Designing an antibody against a FeoA-like domain

The surface this antibody covers is a short loop and the helix that follows it, with a strand and a second helix at the edges. Alanines, serines and a glycine fill the middle, leaving backbone exposed, while longer hydrophobic and charged side chains stand around them. It belongs to a ferrous iron transporter FeoA-like domain-containing protein from an unclassified Candidatus Omnitrophota bacterium.

Target sequence: MKKISLVQMKANQRGKIFEIASGSALVARLMSMGIYKGREITKLSHFALRGPVTLKVGRTVMALGHGMASKIIVEIE

Starting antibody Fv: VH: QVQLQESGPGLVKPSETLSLTCTVSGYSITGNADWNWIRQPFGKGLEWMGYITSSGRTIFNPSLKNRVTISRDTSKNQFSLKLSSVTAADTAVYYCARFDLFDTDYYWGQGTTVTVSS VL: DIQMTQSPSSLSASVGDRVTITCRASQDISDILNWYQQKPGKAPKLLIYYADKLQSGVPSRFSGSGSGTDYTFTISSLQPEDIATYFCQQGYSIPETFGGGTKLEIK

All structures and binding changes here are computed, not measured. H: and L: mark the antibody's heavy and light chains, each numbered sequentially, and residues without a prefix belong to the target. Each candidate is made from and compared with the parent, the best design so far.

Is the interaction with the target likely to be reinforced by L:Gly91Tyr? Prediction: No, it is likely to be badly undermined. In the parent, this CDR-L3 glycine makes backbone-to-backbone hydrogen bonds with Ala25 and Leu26, near the start of the target helix. With tyrosine, the complex cannot be modelled reliably. Such a close approach probably leaves no room for a ring.

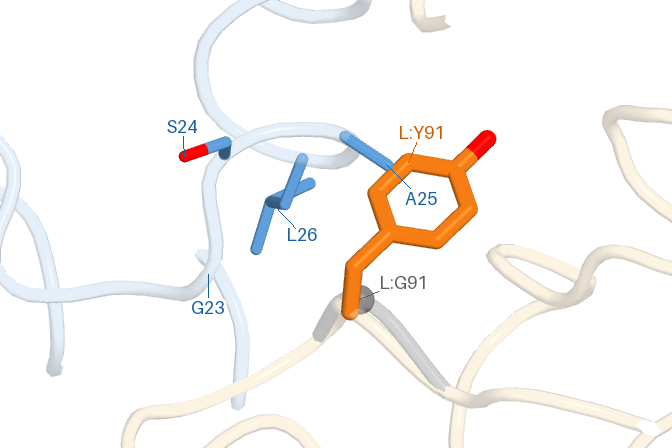
L:Gly91Tyr laid onto the parent's pose near Gly23, Ser24, Ala25 and Leu26, with the old residue gray, the new one orange and the target blue. Dashes in these pictures mark polar contacts in a single prediction; the description keeps to bonds found in a majority of the models.

What does L:Ser30Gly mean for binding? Prediction: Essentially unaltered binding. The CDR-L1 serine hydrogen-bonds to Arg29 through its backbone, whereas glycine only grazes Met68. Elsewhere, H:Arg57 gains a salt bridge to Glu19. Either the lost bond matters little or the new one offsets it, and the parent stays.

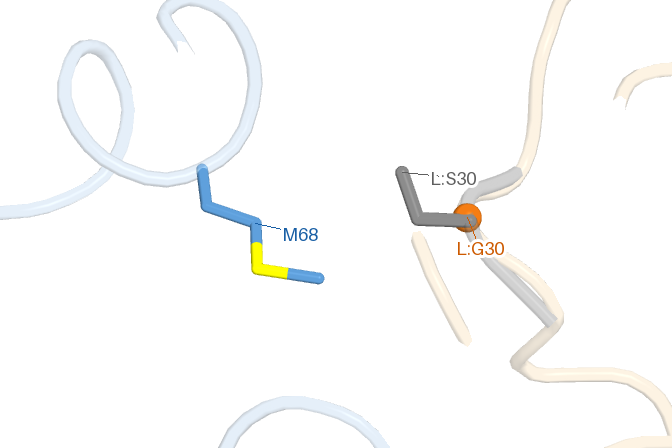
L:Ser30Gly beside Met68.

Does the L:Ile32Met variant still hold onto the target as well as before? Prediction: No, it holds on less well. Both side chains pack against Ala25, Leu26 and Arg29 from CDR-L1. However, H:Thr104 loses its packing on Ala28 and L:Ser93 its hydrogen bond to Lys71, even as the H:Arg57 salt bridge to Glu19 appears. Flexible methionine may seat the helix less firmly than branched isoleucine.

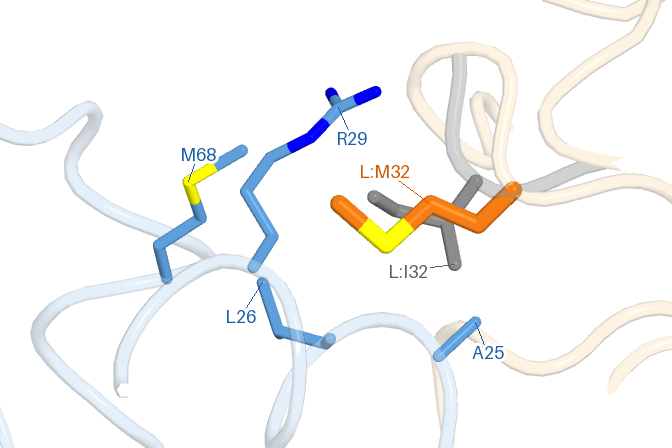
L:Ile32Met with Ala25, Leu26, Arg29 and Met68.

Is L:Tyr92Val likely to strengthen the interaction? Prediction: No, it is likely to weaken it greatly. This CDR-L3 tyrosine pairs its backbone with that of Gly23, packs on Leu26 and Lys71, and hydrogen-bonds to the backbone of Met68. The valine candidate has no dependable pose, probably because a short side chain cannot span the two helices.

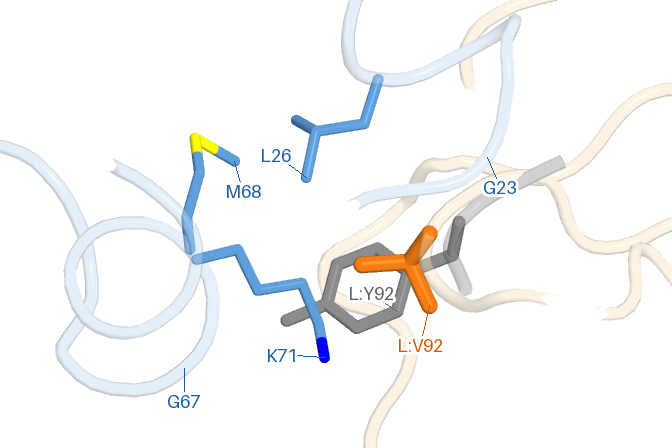
L:Tyr92Val among Gly23, Leu26, Gly67, Met68 and Lys71.

What is the consequence of H:Tyr51Thr for binding? Prediction: Greatly reduced binding. The CDR-H2 tyrosine only brushes Ser22 and Ser24, yet no convincing complex emerges with threonine. Those light contacts do not explain the loss, though the ring may support the surrounding antibody loops.

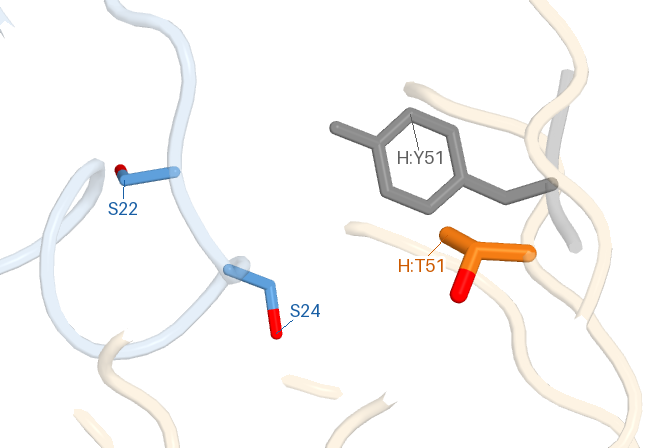
H:Tyr51Thr near Ser22 and Ser24.

With L:Ile32Trp and L:Tyr50Glu together, does the antibody hold on as well as before? Prediction: No, far less well. Both original residues pack on Ala25 and Arg29, with L:Ile32 also touching Leu26 and L:Tyr50, in CDR-L2, hydrogen-bonding to the helix backbone. The candidate's placement is too uncertain to assign new contacts. Tryptophan may crowd the helix and glutamate may fail to cover it, but the two effects cannot be separated.

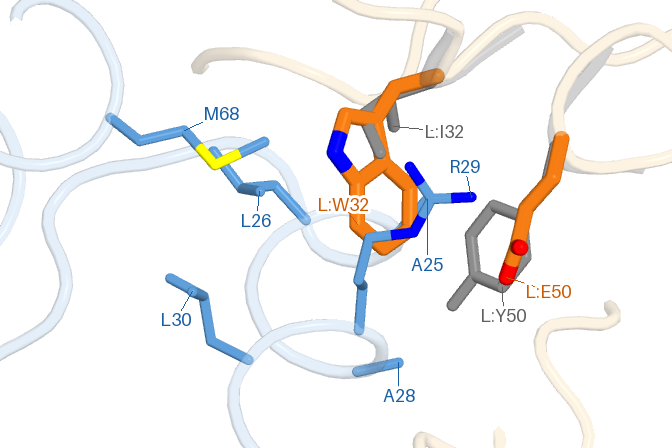
L:Ile32Trp and L:Tyr50Glu laid onto the parent's pose beside Ala25, Leu26, Ala28 and Arg29.

Is the interaction likely to be reinforced by H:Asp34Gln? Prediction: Yes, likely reinforced. The CDR-H1 glutamine keeps aspartate's hydrogen bond to Ser24, while H:Leu101 gains packing on Val27 and Ala28 and H:Arg57 forms its salt bridge to Glu19. Since L:Glu96 also bonds to Ser24, a neutral side chain may relieve crowding of negative charge there. This candidate becomes the parent.

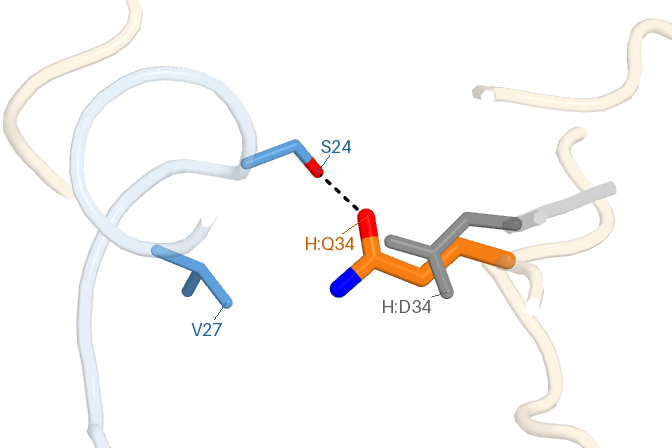
H:Asp34Gln with Ser24 and Val27.

How does H:Thr104Val affect binding? Prediction: Enhanced binding. In the current parent, this CDR-H3 threonine makes only glancing contact with Ala28, whereas valine packs on Ala25. Exchanging a hydroxyl for a methyl keeps the shape and plausibly suits this nonpolar face of the helix. The mutation is carried forward alongside H:Asp34Gln.

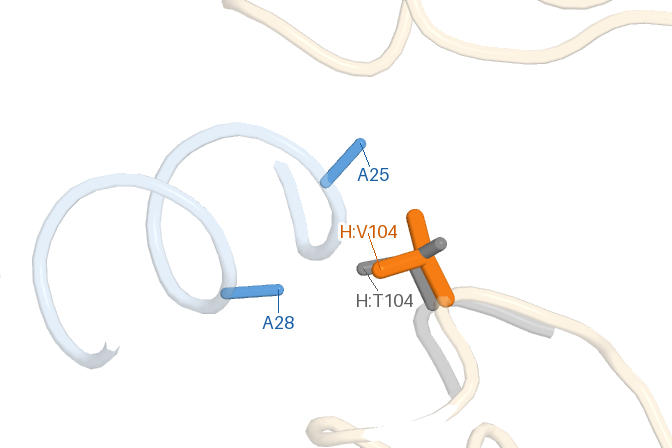
H:Thr104Val next to Ala25 and Ala28.

Does a candidate with L:Gly91Val and L:Ile94Val keep the parent's grip? Prediction: No, it holds on less well. L:Val91 preserves the backbone bonds to Ala25 and Leu26 and adds packing on Ala25, but L:Val94 only skims the loop where isoleucine packed on Ala21 and Ser22. The bond from L:Ser93 to Lys71 goes, while H:Tyr51 gains one to the Ser22 backbone and H:Ile59 reaches Ala21. Crowding at L:91, looser packing at L:94, or both could be responsible.

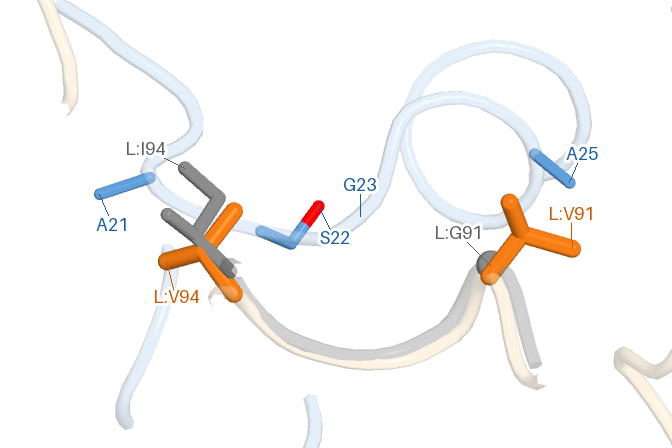
L:Gly91Val and L:Ile94Val with Ala21, Ser22, Gly23 and Ala25.

Are L:Ser93Glu and L:Ile94Asn likely to strengthen the interaction? Prediction: No, they likely leave it about as it is. In CDR-L3, glutamate turns the hydrogen bond to Lys71 into a salt bridge, and asparagine trades packing on Ala21 and Ser22 for a hydrogen bond to the Ser22 backbone. These polar contacts may only repay the cost of shedding water, or the mutations may cancel. Neither is kept.

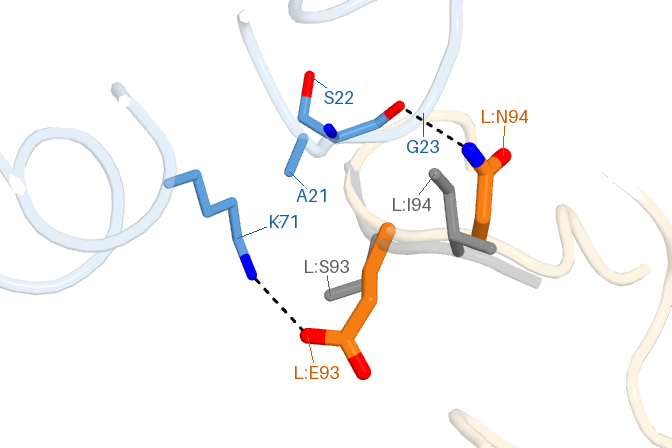
L:Ser93Glu and L:Ile94Asn with Ala21, Ser22, Gly23 and Lys71.

What does H:Thr58Val do to binding? Prediction: Binding is essentially unaltered. Neither threonine nor valine makes a lasting target contact from this CDR-H2 position, so the extra hydrophobic surface apparently has nothing to cover. The parent stays.

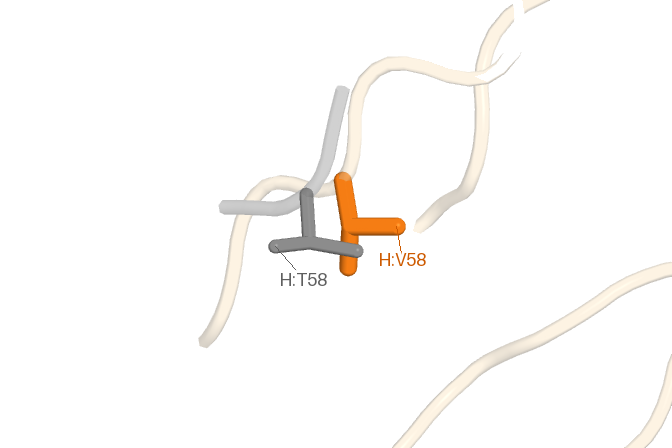
H:Thr58Val, with no target residue close enough to be drawn.

Does the H:Phe99Gly variant hold onto the target as well as before? Prediction: No, far less well. The CDR-H3 phenylalanine packs on Ser24 and Ala25, while glycine scarcely reaches Ser24, and nearby H:Leu101 loses its packing on Ala28. Removing the ring probably leaves a hollow at the center of the interface and may loosen the loop.

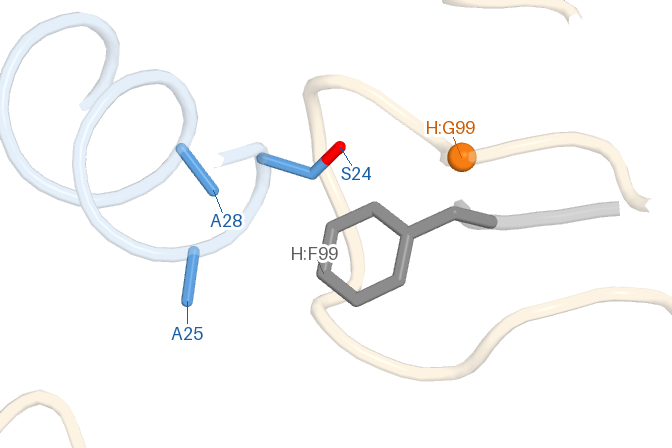
H:Phe99Gly facing Ser24, Ala25 and Ala28.

Is the interaction likely to be reinforced by H:Leu101Met with L:Tyr50Glu? Prediction: No, it is likely to be severely undermined. Methionine keeps leucine's packing on Val27 and Ala28 but loses Met31, as does neighboring H:Phe102, although H:Val104 picks up Ala28. Glutamate gives up tyrosine's packing and hydrogen bonding at Ala25 and Arg29, and forms no salt bridge with the arginine. Both candidates containing L:Tyr50Glu fare very poorly, which makes it a suspect, but each carries another mutation.

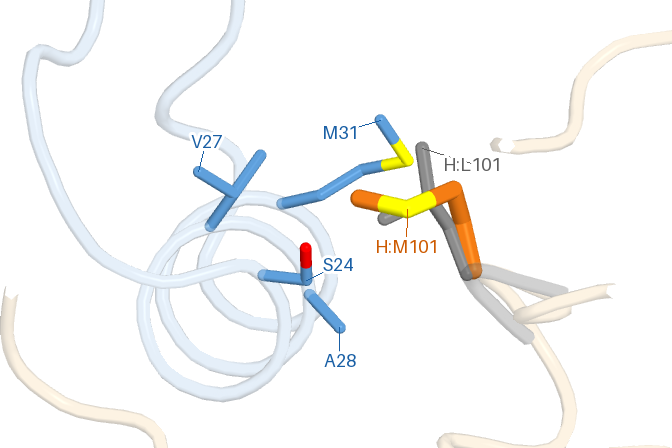
H:Leu101Met, one of the paired mutations, with Ser24, Val27, Ala28 and Met31.

What is the consequence of H:Phe99Leu for binding? Prediction: Reduced binding. Leucine barely meets Ser24 and misses Ala25, both of which phenylalanine covers, and H:Leu101 slips off Val27 and Ala28. The penalty is smaller than with glycine, suggesting that hydrophobic bulk helps but the broad ring fills this space better.

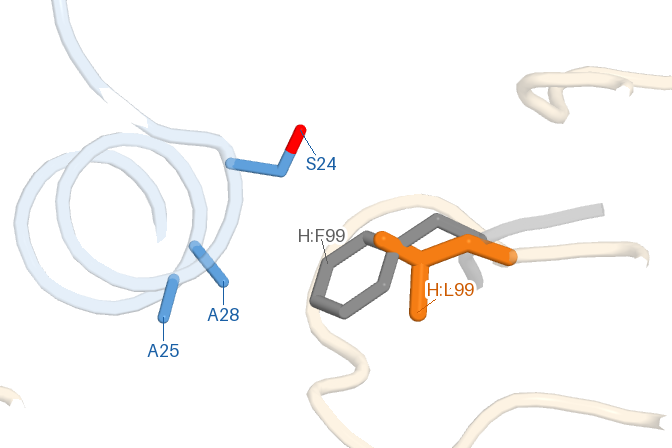
H:Phe99Leu facing Ser24, Ala25 and Ala28.

With L:Tyr50Phe and L:Ile94Leu, does the antibody still hold on as well? Prediction: Yes, about as well. Phenylalanine loses the hydrogen bonding to the helix backbone but still packs on Ala25 and Arg29. Leucine shifts the loop contact from Ala21 and Ser22 to Ser22 and Gly23, and H:Val104 gains packing on Ala28. Unless the mutations compensate for each other, the ring at L:50 matters more than its hydroxyl. The parent is retained.

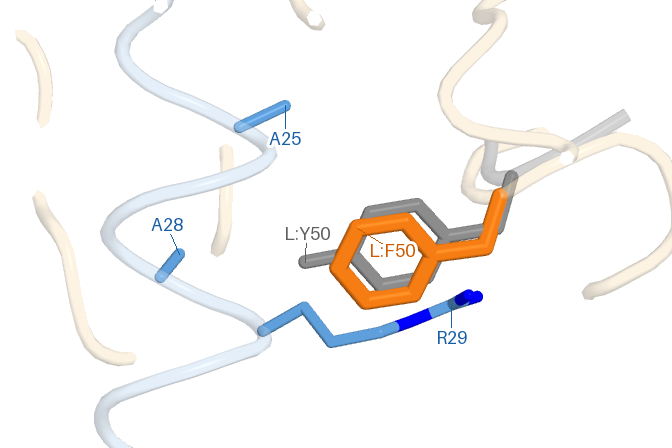
L:Tyr50Phe, one of the paired mutations, with Ala25, Ala28 and Arg29.

Are H:Thr58Val and H:Ile59Phe together likely to reinforce the interaction? Prediction: Yes, likely reinforced. Neither original CDR-H2 residue touches the target consistently. H:Val58 still does not, but H:Phe59 packs on Glu19 and Ala21, and hydrogen bonds form from H:Tyr51 to the Ser22 backbone and from L:Tyr92 to the Met68 backbone. Since H:Thr58Val alone made little difference, the gain probably comes from the ring reaching the target's strand. Both mutations are kept.

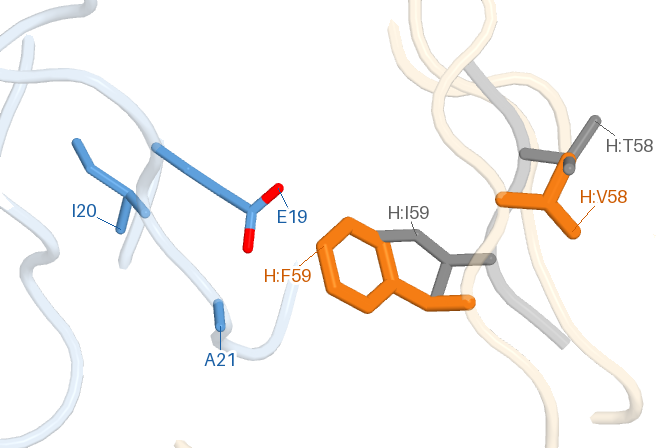
H:Thr58Val and H:Ile59Phe near Glu19, Ile20 and Ala21.

That candidate is the best design overall. It carries H:Asp34Gln, H:Thr58Val, H:Ile59Phe and H:Thr104Val, has a confidently modelled interface, and is predicted to bind far better than the starting antibody.

Final antibody Fv: VH: QVQLQESGPGLVKPSETLSLTCTVSGYSITGNAQWNWIRQPFGKGLEWMGYITSSGRVFFNPSLKNRVTISRDTSKNQFSLKLSSVTAADTAVYYCARFDLFDVDYYWGQGTTVTVSS VL: DIQMTQSPSSLSASVGDRVTITCRASQDISDILNWYQQKPGKAPKLLIYYADKLQSGVPSRFSGSGSGTDYTFTISSLQPEDIATYFCQQGYSIPETFGGGTKLEIK

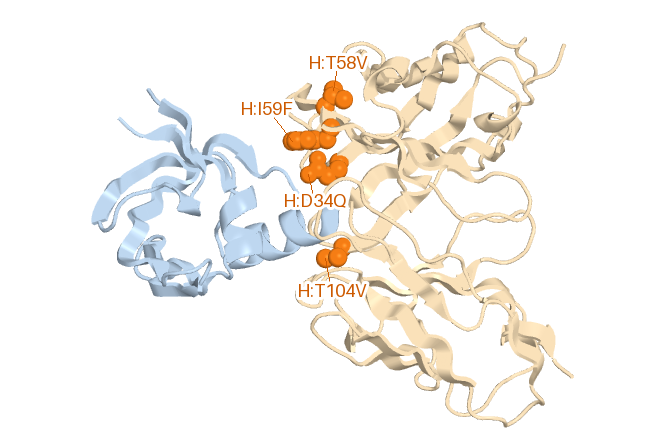
The final complex, with the target pale blue, the antibody pale orange and the side chains that differ from the start as orange spheres.

What the predictions favor for this target is a close fit around Gly23 to Arg29. That means glycine at L:91 against the backbone, tyrosine at L:92 reaching to Met68, isoleucine at L:32, phenylalanine at H:99 over Ser24 and Ala25, tyrosine at H:51 and probably an aromatic ring at L:50. H:Leu101 and H:Phe102 cover the helix out to Met31 and L:Glu96 bonds to Ser24, though none of those three is tested alone.

The predicted gains come from neutral glutamine at H:34, nonpolar valine at H:104 and, most likely, phenylalanine at H:59, which joins H:Arg57 at Glu19. L:30, H:58 and the L:93 and L:94 pair tolerate some change without benefit. The predictions argue against adding bulk at L:91, shrinking the rings at H:51, H:99 or L:92, lengthening L:32 and, more tentatively, replacing the ring at L:50 with an acid just because an arginine is nearby.